Mutating a minibinder against a MaoC-like domain

The target is a MaoC-like domain-containing protein from Pseudomonadota.

Target sequence: MKNLPLYFEDFKIGMSIKTQPKKITKEEIINFAKSYDPQSFHIDEEEAKKGPFKRLVSSGFMTLGKSFTQFFETGVIEGTGMGAWGIDELRWTKPVYPEDILVTQVEILEKKISSKNPSRGTVRSHQTVFNQNNEIVMTWISNFMIKTKVSS

Starting binder sequence: SEMAELAEKILALVEKIAEAHPDDREKVRIAIGLSFTLEVVRAGLPLPSRRSIDYLKDQAAELAKGSADGPALLREVAALAAIYDAEERRRQ

Predicted structure:
Amino acid sequence: MKNLPLYFEDFKIGMSIKTQPKKITKEEIINFAKSYDPQSFHIDEEEAKKGPFKRLVSSGFMTLGKSFTQFFETGVIEGTGMGAWGIDELRWTKPVYPEDILVTQVEILEKKISSKNPSRGTVRSHQTVFNQNNEIVMTWISNFMIKTKVSS
Amino acid sequence: SEMAELAEKILALVEKIAEAHPDDREKVRIAIGLSFTLEVVRAGLPLPSRRSIDYLKDQAAELAKGSADGPALLREVAALAAIYDAEERRRQ
């Protein structure tokens, strides 16, 4: 079955999606942190050993970016996504380390069509991020805008 | 696991029904959504909430309408839901 991008009408409350796994590398952790979260425990392994996590750990902002990338790579919003107006209830619940393998599970919570512009609607989804031990490392809610079939 | 095995059977029925009705756009779209959700169960991940069971039951009912394999689909989804309900009770 071909995975066409999904339109607003195709998302149903309770629908769930599992992403492909992604490995987090040490190089990615360090490179991201140098630009966007330059705390020593995200950049320098020796300083991280002295820090609160006792080893190098991913920036939570990097983990968020990976989770979104996992969702995008499913193809479900490619060509129909119109951006997002917010993220709710982001929680970093466990550290993420080099070589961890992450999977994001997405559940559709709510959807609302724009009454002023029926060519688009908002889909609210809950994301749970698991590591290779099936432990939850992050949860977040996305509010993304998506085209309807009427506009296309 | 028992749920994962049922998910595989249900996936096969969903695909068979969609292939039997290739010009029914609604059935094809329903099948895509069901397939995404059943893959979660087949992979052994916990379903995020009871909303997903309700979704599976509701959408399977829509897919089954007018389909020769509809009764089999509903039977297997009911079996999956029963296992989920039993597991939920054990946690309480």
């Amino acid at each position: 079955m071909k995975n066409l991008p999904l339109y607003f009408e195709d998302f149903k409350i309770g629908m769930s999606i599992k992403t492909q796994p992604k490995k987090i590398t040490k190089e990615e952790i360090i490179n991201f942190a140098k630009s966007y979260d330059p705390q020593s425990f995200h950049i320098d392994e020796e300083e991280a050993k002295k820090g609160p996590f006792k080893r190098l750990v991913s920036s939570g902002f990097m983990t968020l970016g990976k989770s979104f990338t996992q969702f995008f790579e499913t193809g479900v919003i490619e060509g129909t996504g119109m951006g997002a107006w917010g993220i709710d209830e982001l929680r970093w619940t466990k550290p993420v380390y080099p070589e961890d393998i992450l999977v994001t599970q997405v559940e559709i919570l709510e959807k609302k069509i724009s009454s002023k512009n029926p060519s688009r609607g908002t889909v609210r989804s809950h994301q749970t991020v698991f590591n290779q031990n099936n432990e939850i490392v992050m949860t977040w809610i996305s509010n993304f805008m998506i085209k309807t079939k009427v506009s296309s | 696991s028992e749920m994962a095995e049922l998910a595989e059977k249900i996936l096969a029925l969903v695909e068979k029904i969609a292939e039997a009705h290739p010009d029914d756009r609604e059935k094809v779209r329903i099948a895509i959504g069901l397939s995404f959700t059943l893959e979660v169960v087949r992979a052994g991940l916990p379903l995020p909430s009871r909303r997903s069971i309700d979704y599976l039951k509701d959408q399977a009912a829509e897919l089954a309408k007018g389909s020769a394999d509809g009764p089999a689909l509903l039977r297997e989804v009911a079996a999956l839901a029963a296992i989920y309900d039993a597991e939920e009770r054990r946690r309480q």

No affinity has been measured here; the structures and outcomes alike are computed predictions.

The first candidate carries S52Q, in the binder's helix 3, and its predicted affinity is higher than the starting design's. Ser52 hydrogen-bonds to the target's Ser16 and to the backbone of Gly14. Gln52 gives up the Gly14 bond, keeps the one to Ser16 and reaches across to target Glu107. The binder's nearby loop also shifts, bringing Leu45 against target Asn134 and Pro46 against Phe130. Either the longer side chain or the reseated loop could account for the gain. This candidate becomes the parent.

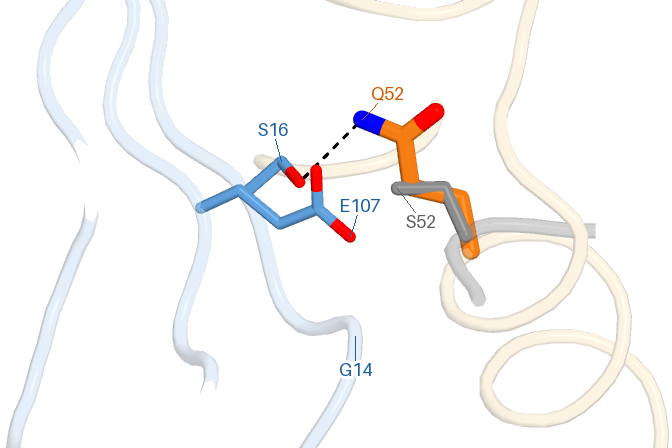
S52Q near target Gly14, Ser16 and Glu107, with the old side chain gray, the new one orange and the target's residues blue. Dashes in these pictures mark polar contacts in a single prediction; the text counts only contacts that most of the models share.

V28Q, in helix 2, leaves predicted affinity about level with the parent's. Val28 rests against target Asn3, whereas glutamine only grazes it. That contact seems to contribute little, and the parent keeps valine.

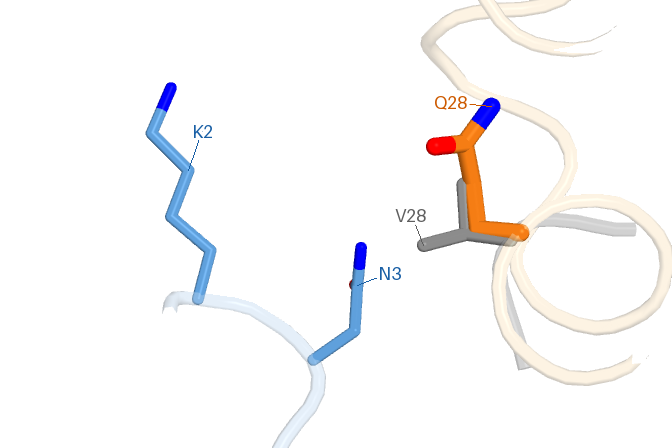
V28Q beside target Lys2 and Asn3.

The next candidate pairs F36Q in helix 2 with P46F in the loop, and predicted affinity falls sharply. In the parent, Phe36 lies against the target's hydrophobic Ile17 and Val76, and Pro46 against Phe130. The mutant cannot be placed reliably on the target. A polar amide is plausibly a poor substitute for a ring on a greasy patch, but replacing proline could also disturb the loop, and the two effects cannot be separated. Both mutations are dropped.

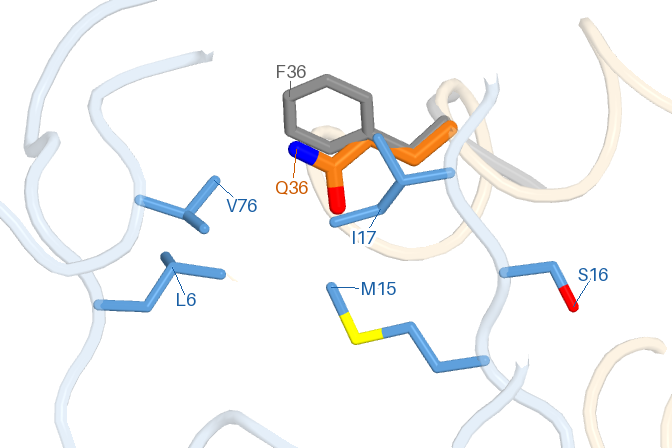
F36Q laid onto the parent's pose, with target Leu6, Met15, Ser16, Ile17 and Val76.

With L45R in the loop and Q52N in helix 3, the candidate is about even with the parent by the score. Leu45 contacts target Phe130 and Asn134 and bonds through its backbone to Gln105, while Arg45 only brushes Gln105 and Asn134. Asn52 no longer reaches Glu107 but bonds to Ser16 and the Gly14 backbone, as serine did. Binder Val40 also gains contact with Gln105. Gains and losses may cancel, and neither mutation is kept.

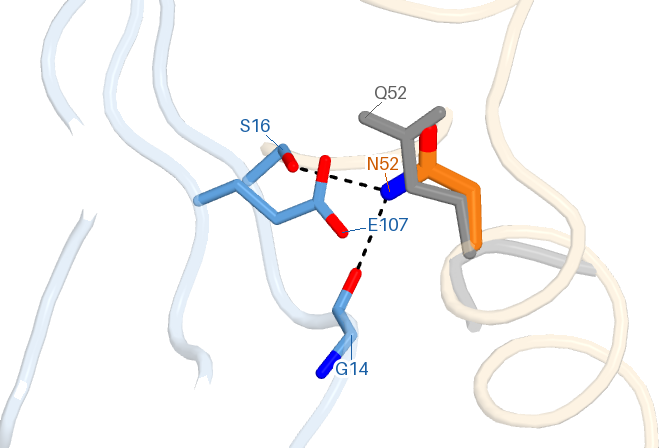
Q52N with target Gly14, Ser16 and Glu107.

F36W, in helix 2, is expected to make a stronger binder. Tryptophan keeps phenylalanine's contacts with target Ile17 and Val76 and extends to Leu4 and Leu6. The larger ring probably buries more of this hydrophobic patch, and the neighboring binder residue, Thr37, now settles against target Ser16. The new parent carries S52Q and F36W.

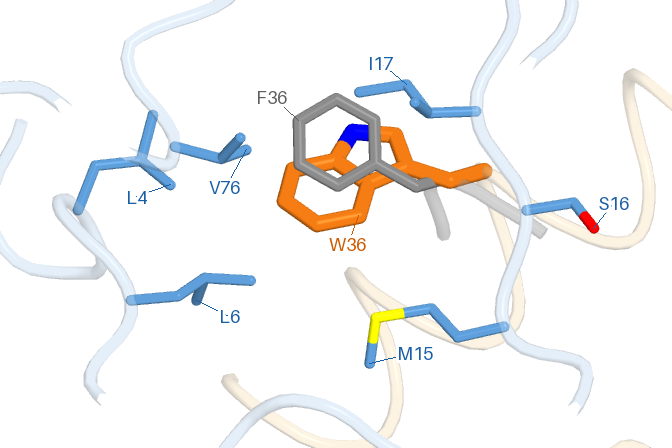
F36W among target Leu4, Leu6, Met15, Ser16, Ile17 and Val76.

Predicted affinity rises when P46K in the loop is combined with Q59E in helix 3. Pro46 contacts target Phe130; Lys46 keeps that contact, lies along Thr128 and hydrogen-bonds to it. Lysine can do both jobs because its amine sits at the end of a hydrocarbon stem. Gln59 hardly meets target Lys12, whereas the negatively charged Glu59 forms a salt bridge with it. The backbone bond from binder Leu45 to Gln105 is lost. Either mutation could supply the gain, and both join the parent.

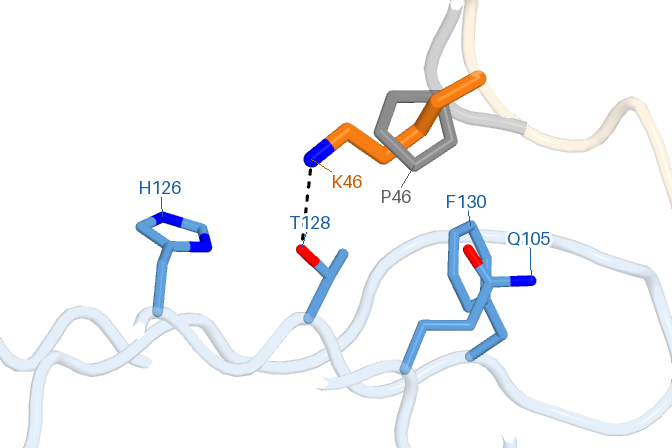
P46K with target Gln105, His126, Thr128 and Phe130.

R29A and A43S, both in helix 2, together leave predicted affinity essentially unchanged. Arg29 formed a salt bridge with target Asp10 in the starting design, but in this parent it only skims Asn3 and Asp10, so alanine has little to lose. Ser43 turns alanine's faint contacts into a closer fit against target Lys18 and a hydrogen bond to Gln105. An exposed bond may gain little over bonding to water. The parent stays as it is.

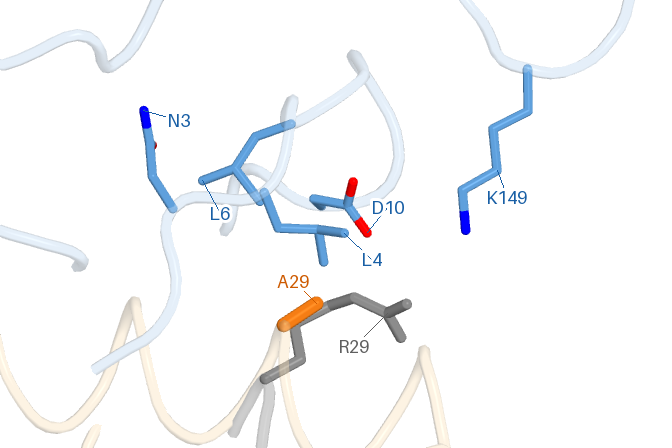
R29A near target Asn3, Leu4, Leu6, Asp10 and Lys149.

The candidate with Q52K is inferior to the parent by the score. Lys52 forms a salt bridge with target Glu107 but gives up glutamine's hydrogen bond to Ser16 and its contact with Gly14. In the loop, binder Lys46 also loses its close fit against Thr128 and Phe130. Binder Arg51 already pairs with Glu107, so another positive charge may add too little to repay these losses. Gln52 is retained.

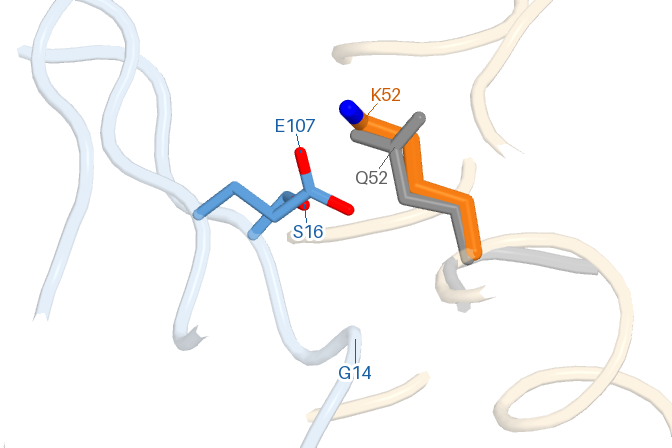
Q52K with target Gly14, Ser16 and Glu107.

Mutating two neighbors in helix 3, R51Q and Q52D, is expected to hurt binding badly. The parent's Arg51 lies against target Ile13 and Leu109 and pairs with Glu107, while Gln52 bonds to Ser16. No dependable bound arrangement emerges for the mutant. Removing a positive charge and adding a negative one beside Glu107 is a likely cause, although neither mutation is tested alone. The pair is discarded.

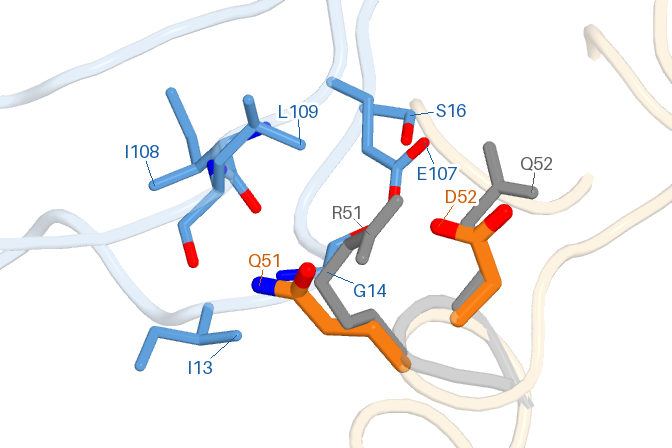
R51Q and Q52D laid onto the parent's pose, with target Ile13, Gly14, Ser16, Glu107, Ile108 and Leu109.

For Y55E, also in helix 3, predicted affinity is much lower. Tyr55 covers target Lys12, Gly14 and Met15, and with glutamate there the binding geometry becomes uncertain. Glycine has no side chain, so it leaves a flat stretch of strand that suits an aromatic ring. A carboxylate probably cannot replace that cover, even with the positive Lys12 close by. The parent keeps tyrosine.

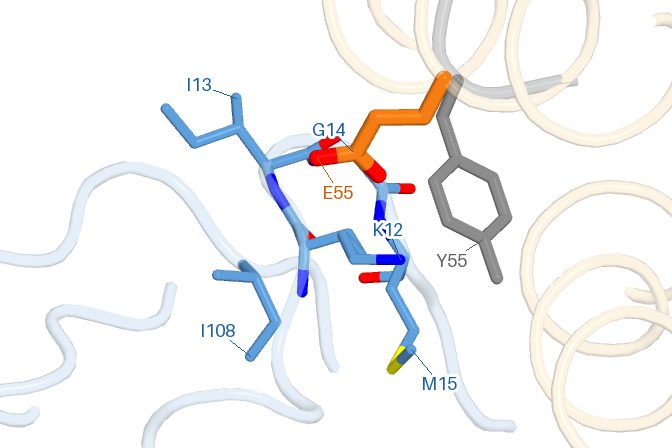
Y55E laid onto the parent's pose, with target Lys12, Ile13, Gly14, Met15 and Ile108.

Q52E makes no appreciable difference to predicted affinity. Glutamate has nearly the shape of glutamine and preserves the hydrogen bond to target Ser16 and the contacts with Gly14 and Glu107. It also sets a negative charge near Glu107, and binder Lys46 loses its bond to Thr128, yet neither carries a clear cost. Shape and the Ser16 bond seem to matter more here than charge. The mutation is not adopted.

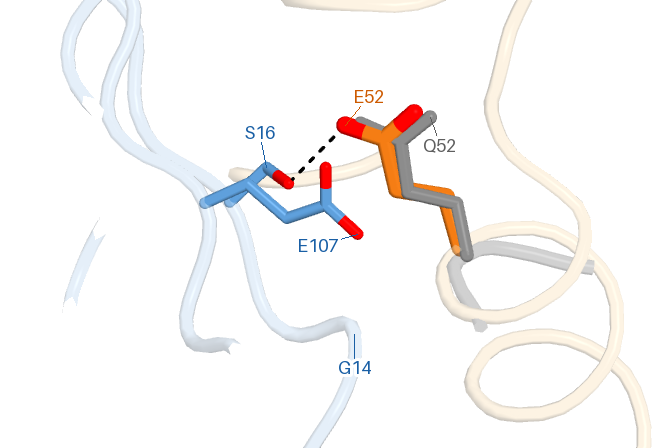
Q52E with target Gly14, Ser16 and Glu107.

Q52S restores the starting residue, and the candidate is expected to be a far weaker binder than the parent. Serine bonds to target Ser16 and the Gly14 backbone but falls short of Glu107. Contacts also loosen elsewhere: binder Trp36 loses Leu4, Thr37 fits less closely against Ser16, and Lys46 against Thr128. Position 52 may therefore influence how the whole binder sits. Asparagine made the same bonds without a penalty, though in an earlier parent and alongside L45R, so the local contacts do not fully explain the drop. Glutamine stays.

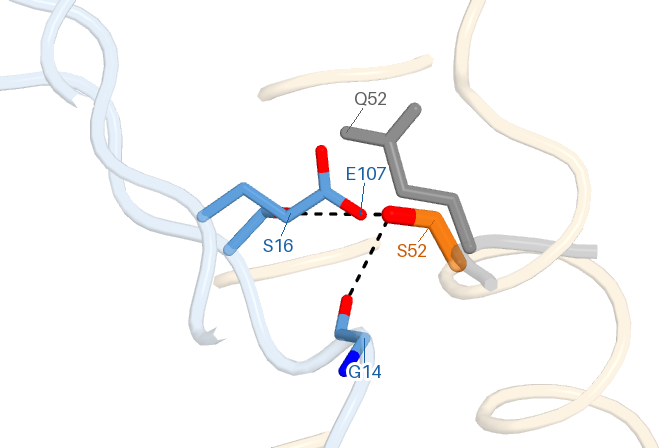
Q52S with target Gly14, Ser16 and Glu107.

The helix 3 pair Y55K and E59K is far inferior by the score. It removes both the ring over target Gly14 and Met15 and the salt bridge to Lys12, and the modelled complex has no reliable orientation. The new lysines may also be repelled by Lys12. Losing Tyr55 could be enough, given the Y55E result, so the share of E59K is unknown. Neither is carried forward.

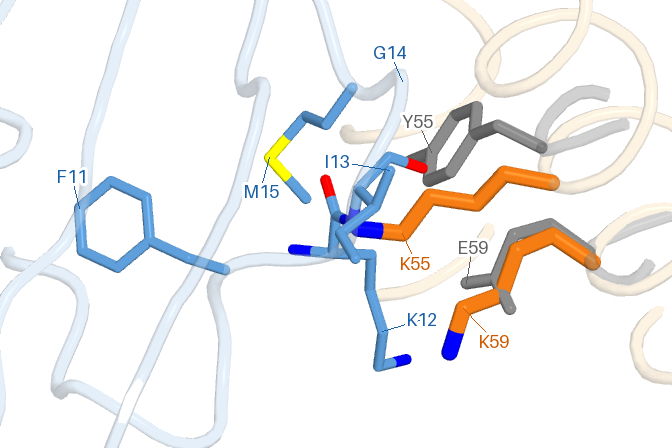
Y55K and E59K laid onto the parent's pose, with target Phe11, Lys12, Ile13, Gly14 and Met15.

V28Q returns, this time in the parent carrying Trp36, Lys46 and Glu59, and predicted affinity holds steady. Valine and glutamine alike make only glancing contact with target Asn3, which suggests that this helix 2 position lies at the fringe of the interface. Val28 remains.

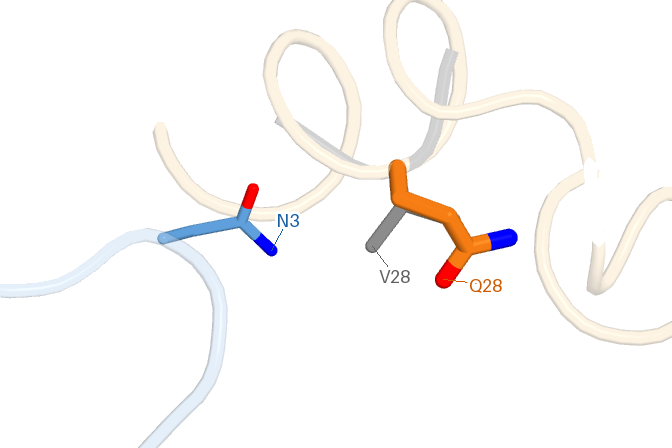
V28Q beside target Asn3.

With V40K, in helix 2, predicted affinity falls steeply. Val40 nestles against Ser16, Ile17 and Lys18 on a target strand. Lysine leaves that spot, reaching to Gln105 and forming a salt bridge with Glu107. Meanwhile binder Thr37 loses its backbone-to-backbone hydrogen bond with Ser16, and Trp36 loses Leu4 and Leu6. The long, charged side chain appears to displace the helix, at a cost the salt bridge cannot cover. The parent keeps valine.

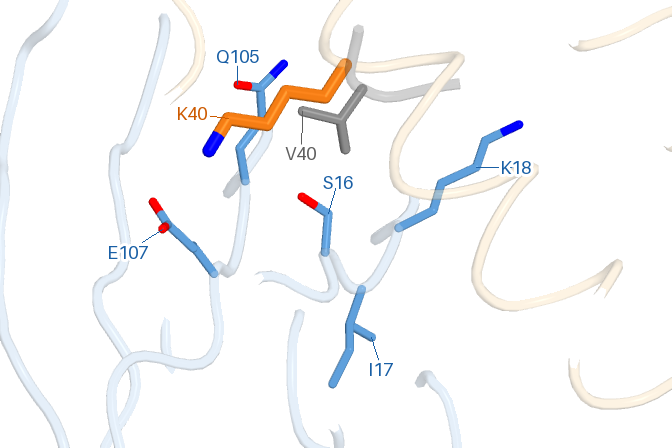
V40K with target Ser16, Ile17, Lys18, Gln105 and Glu107.

The loop mutation K46L is expected neither to help nor to hurt much. Leucine lies against target Thr128 and Phe130 as lysine does, but cannot make the hydrogen bond to Thr128. Nonpolar contact thus seems sufficient here, with no need for the charge. Lys46 is retained.

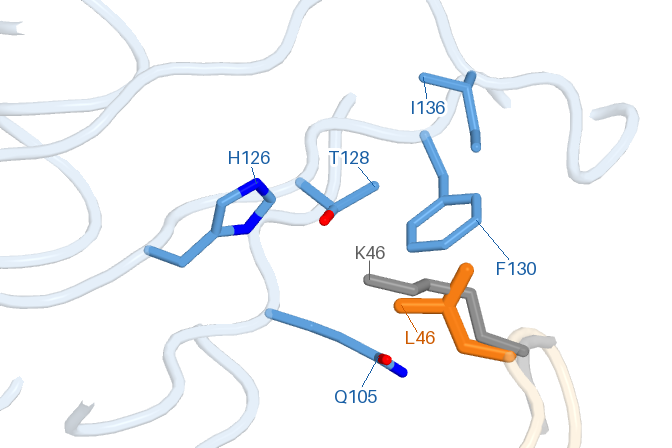
K46L with target Gln105, His126, Thr128, Phe130 and Ile136.

The candidate with I32S, in helix 2, has about the same predicted affinity as the parent. Ile32 leans on target Asn3, and serine hydrogen-bonds to it instead, while binder Trp36 loses touch with Val76. This edge near the target's N terminus appears to accept either kind of contact. The parent is unchanged.

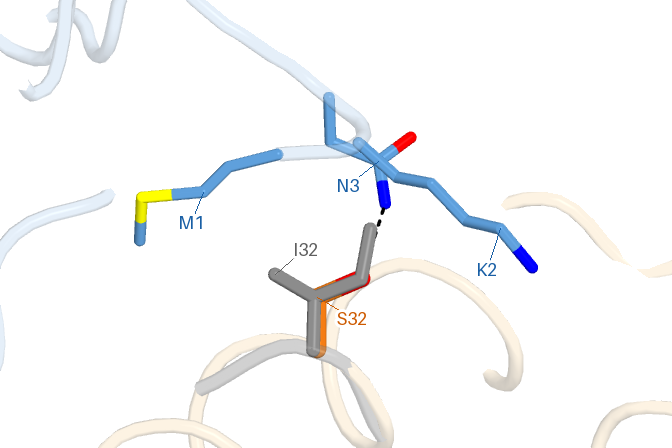
I32S beside target Met1, Lys2 and Asn3.

The best design overall carries F36W, P46K, S52Q and Q59E. Its predicted affinity is far higher than the starting design's, and its interface is modelled with confidence.

Final binder sequence: SEMAELAEKILALVEKIAEAHPDDREKVRIAIGLSWTLEVVRAGLKLPSRRQIDYLKDEAAELAKGSADGPALLREVAALAAIYDAEERRRQ

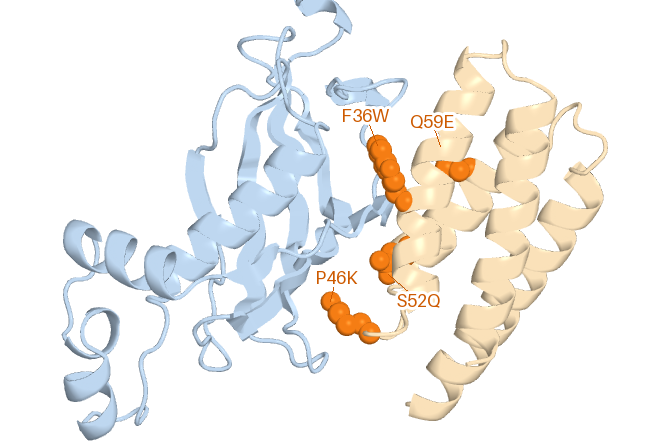
The whole final complex, with the target pale blue, the binder pale orange and the side chains that differ from the start as orange spheres.

The predictions favor a binder that sits closely along the target's strand from Gly14 to Lys18. On helix 2, that means a large aromatic side chain at position 36, with tryptophan covering target Leu4, Leu6, Met15, Ile17 and Val76, a compact nonpolar one at 40, and Thr37's backbone bond to Ser16. On helix 3, they favor tyrosine at 55 over Gly14 and Met15, and glutamine or glutamate at 52 to bond with Ser16 and span to Glu107. Arg51 against Glu107 and Glu59 against Lys12 supply complementary charges, though neither is tested alone. Loop position 46 accepts lysine or leucine against Thr128 and Phe130, and positions 28, 29, 32 and 43 tolerate the mutations tried.

The predictions disfavor a charged residue in place of Tyr55, serine at 52 and, less certainly, a polar residue at 36 or the combined loss of Arg51 and Gln52. They also argue against lysine at 40 or 52, where a new salt bridge to Glu107 comes at the expense of the fit along the strand.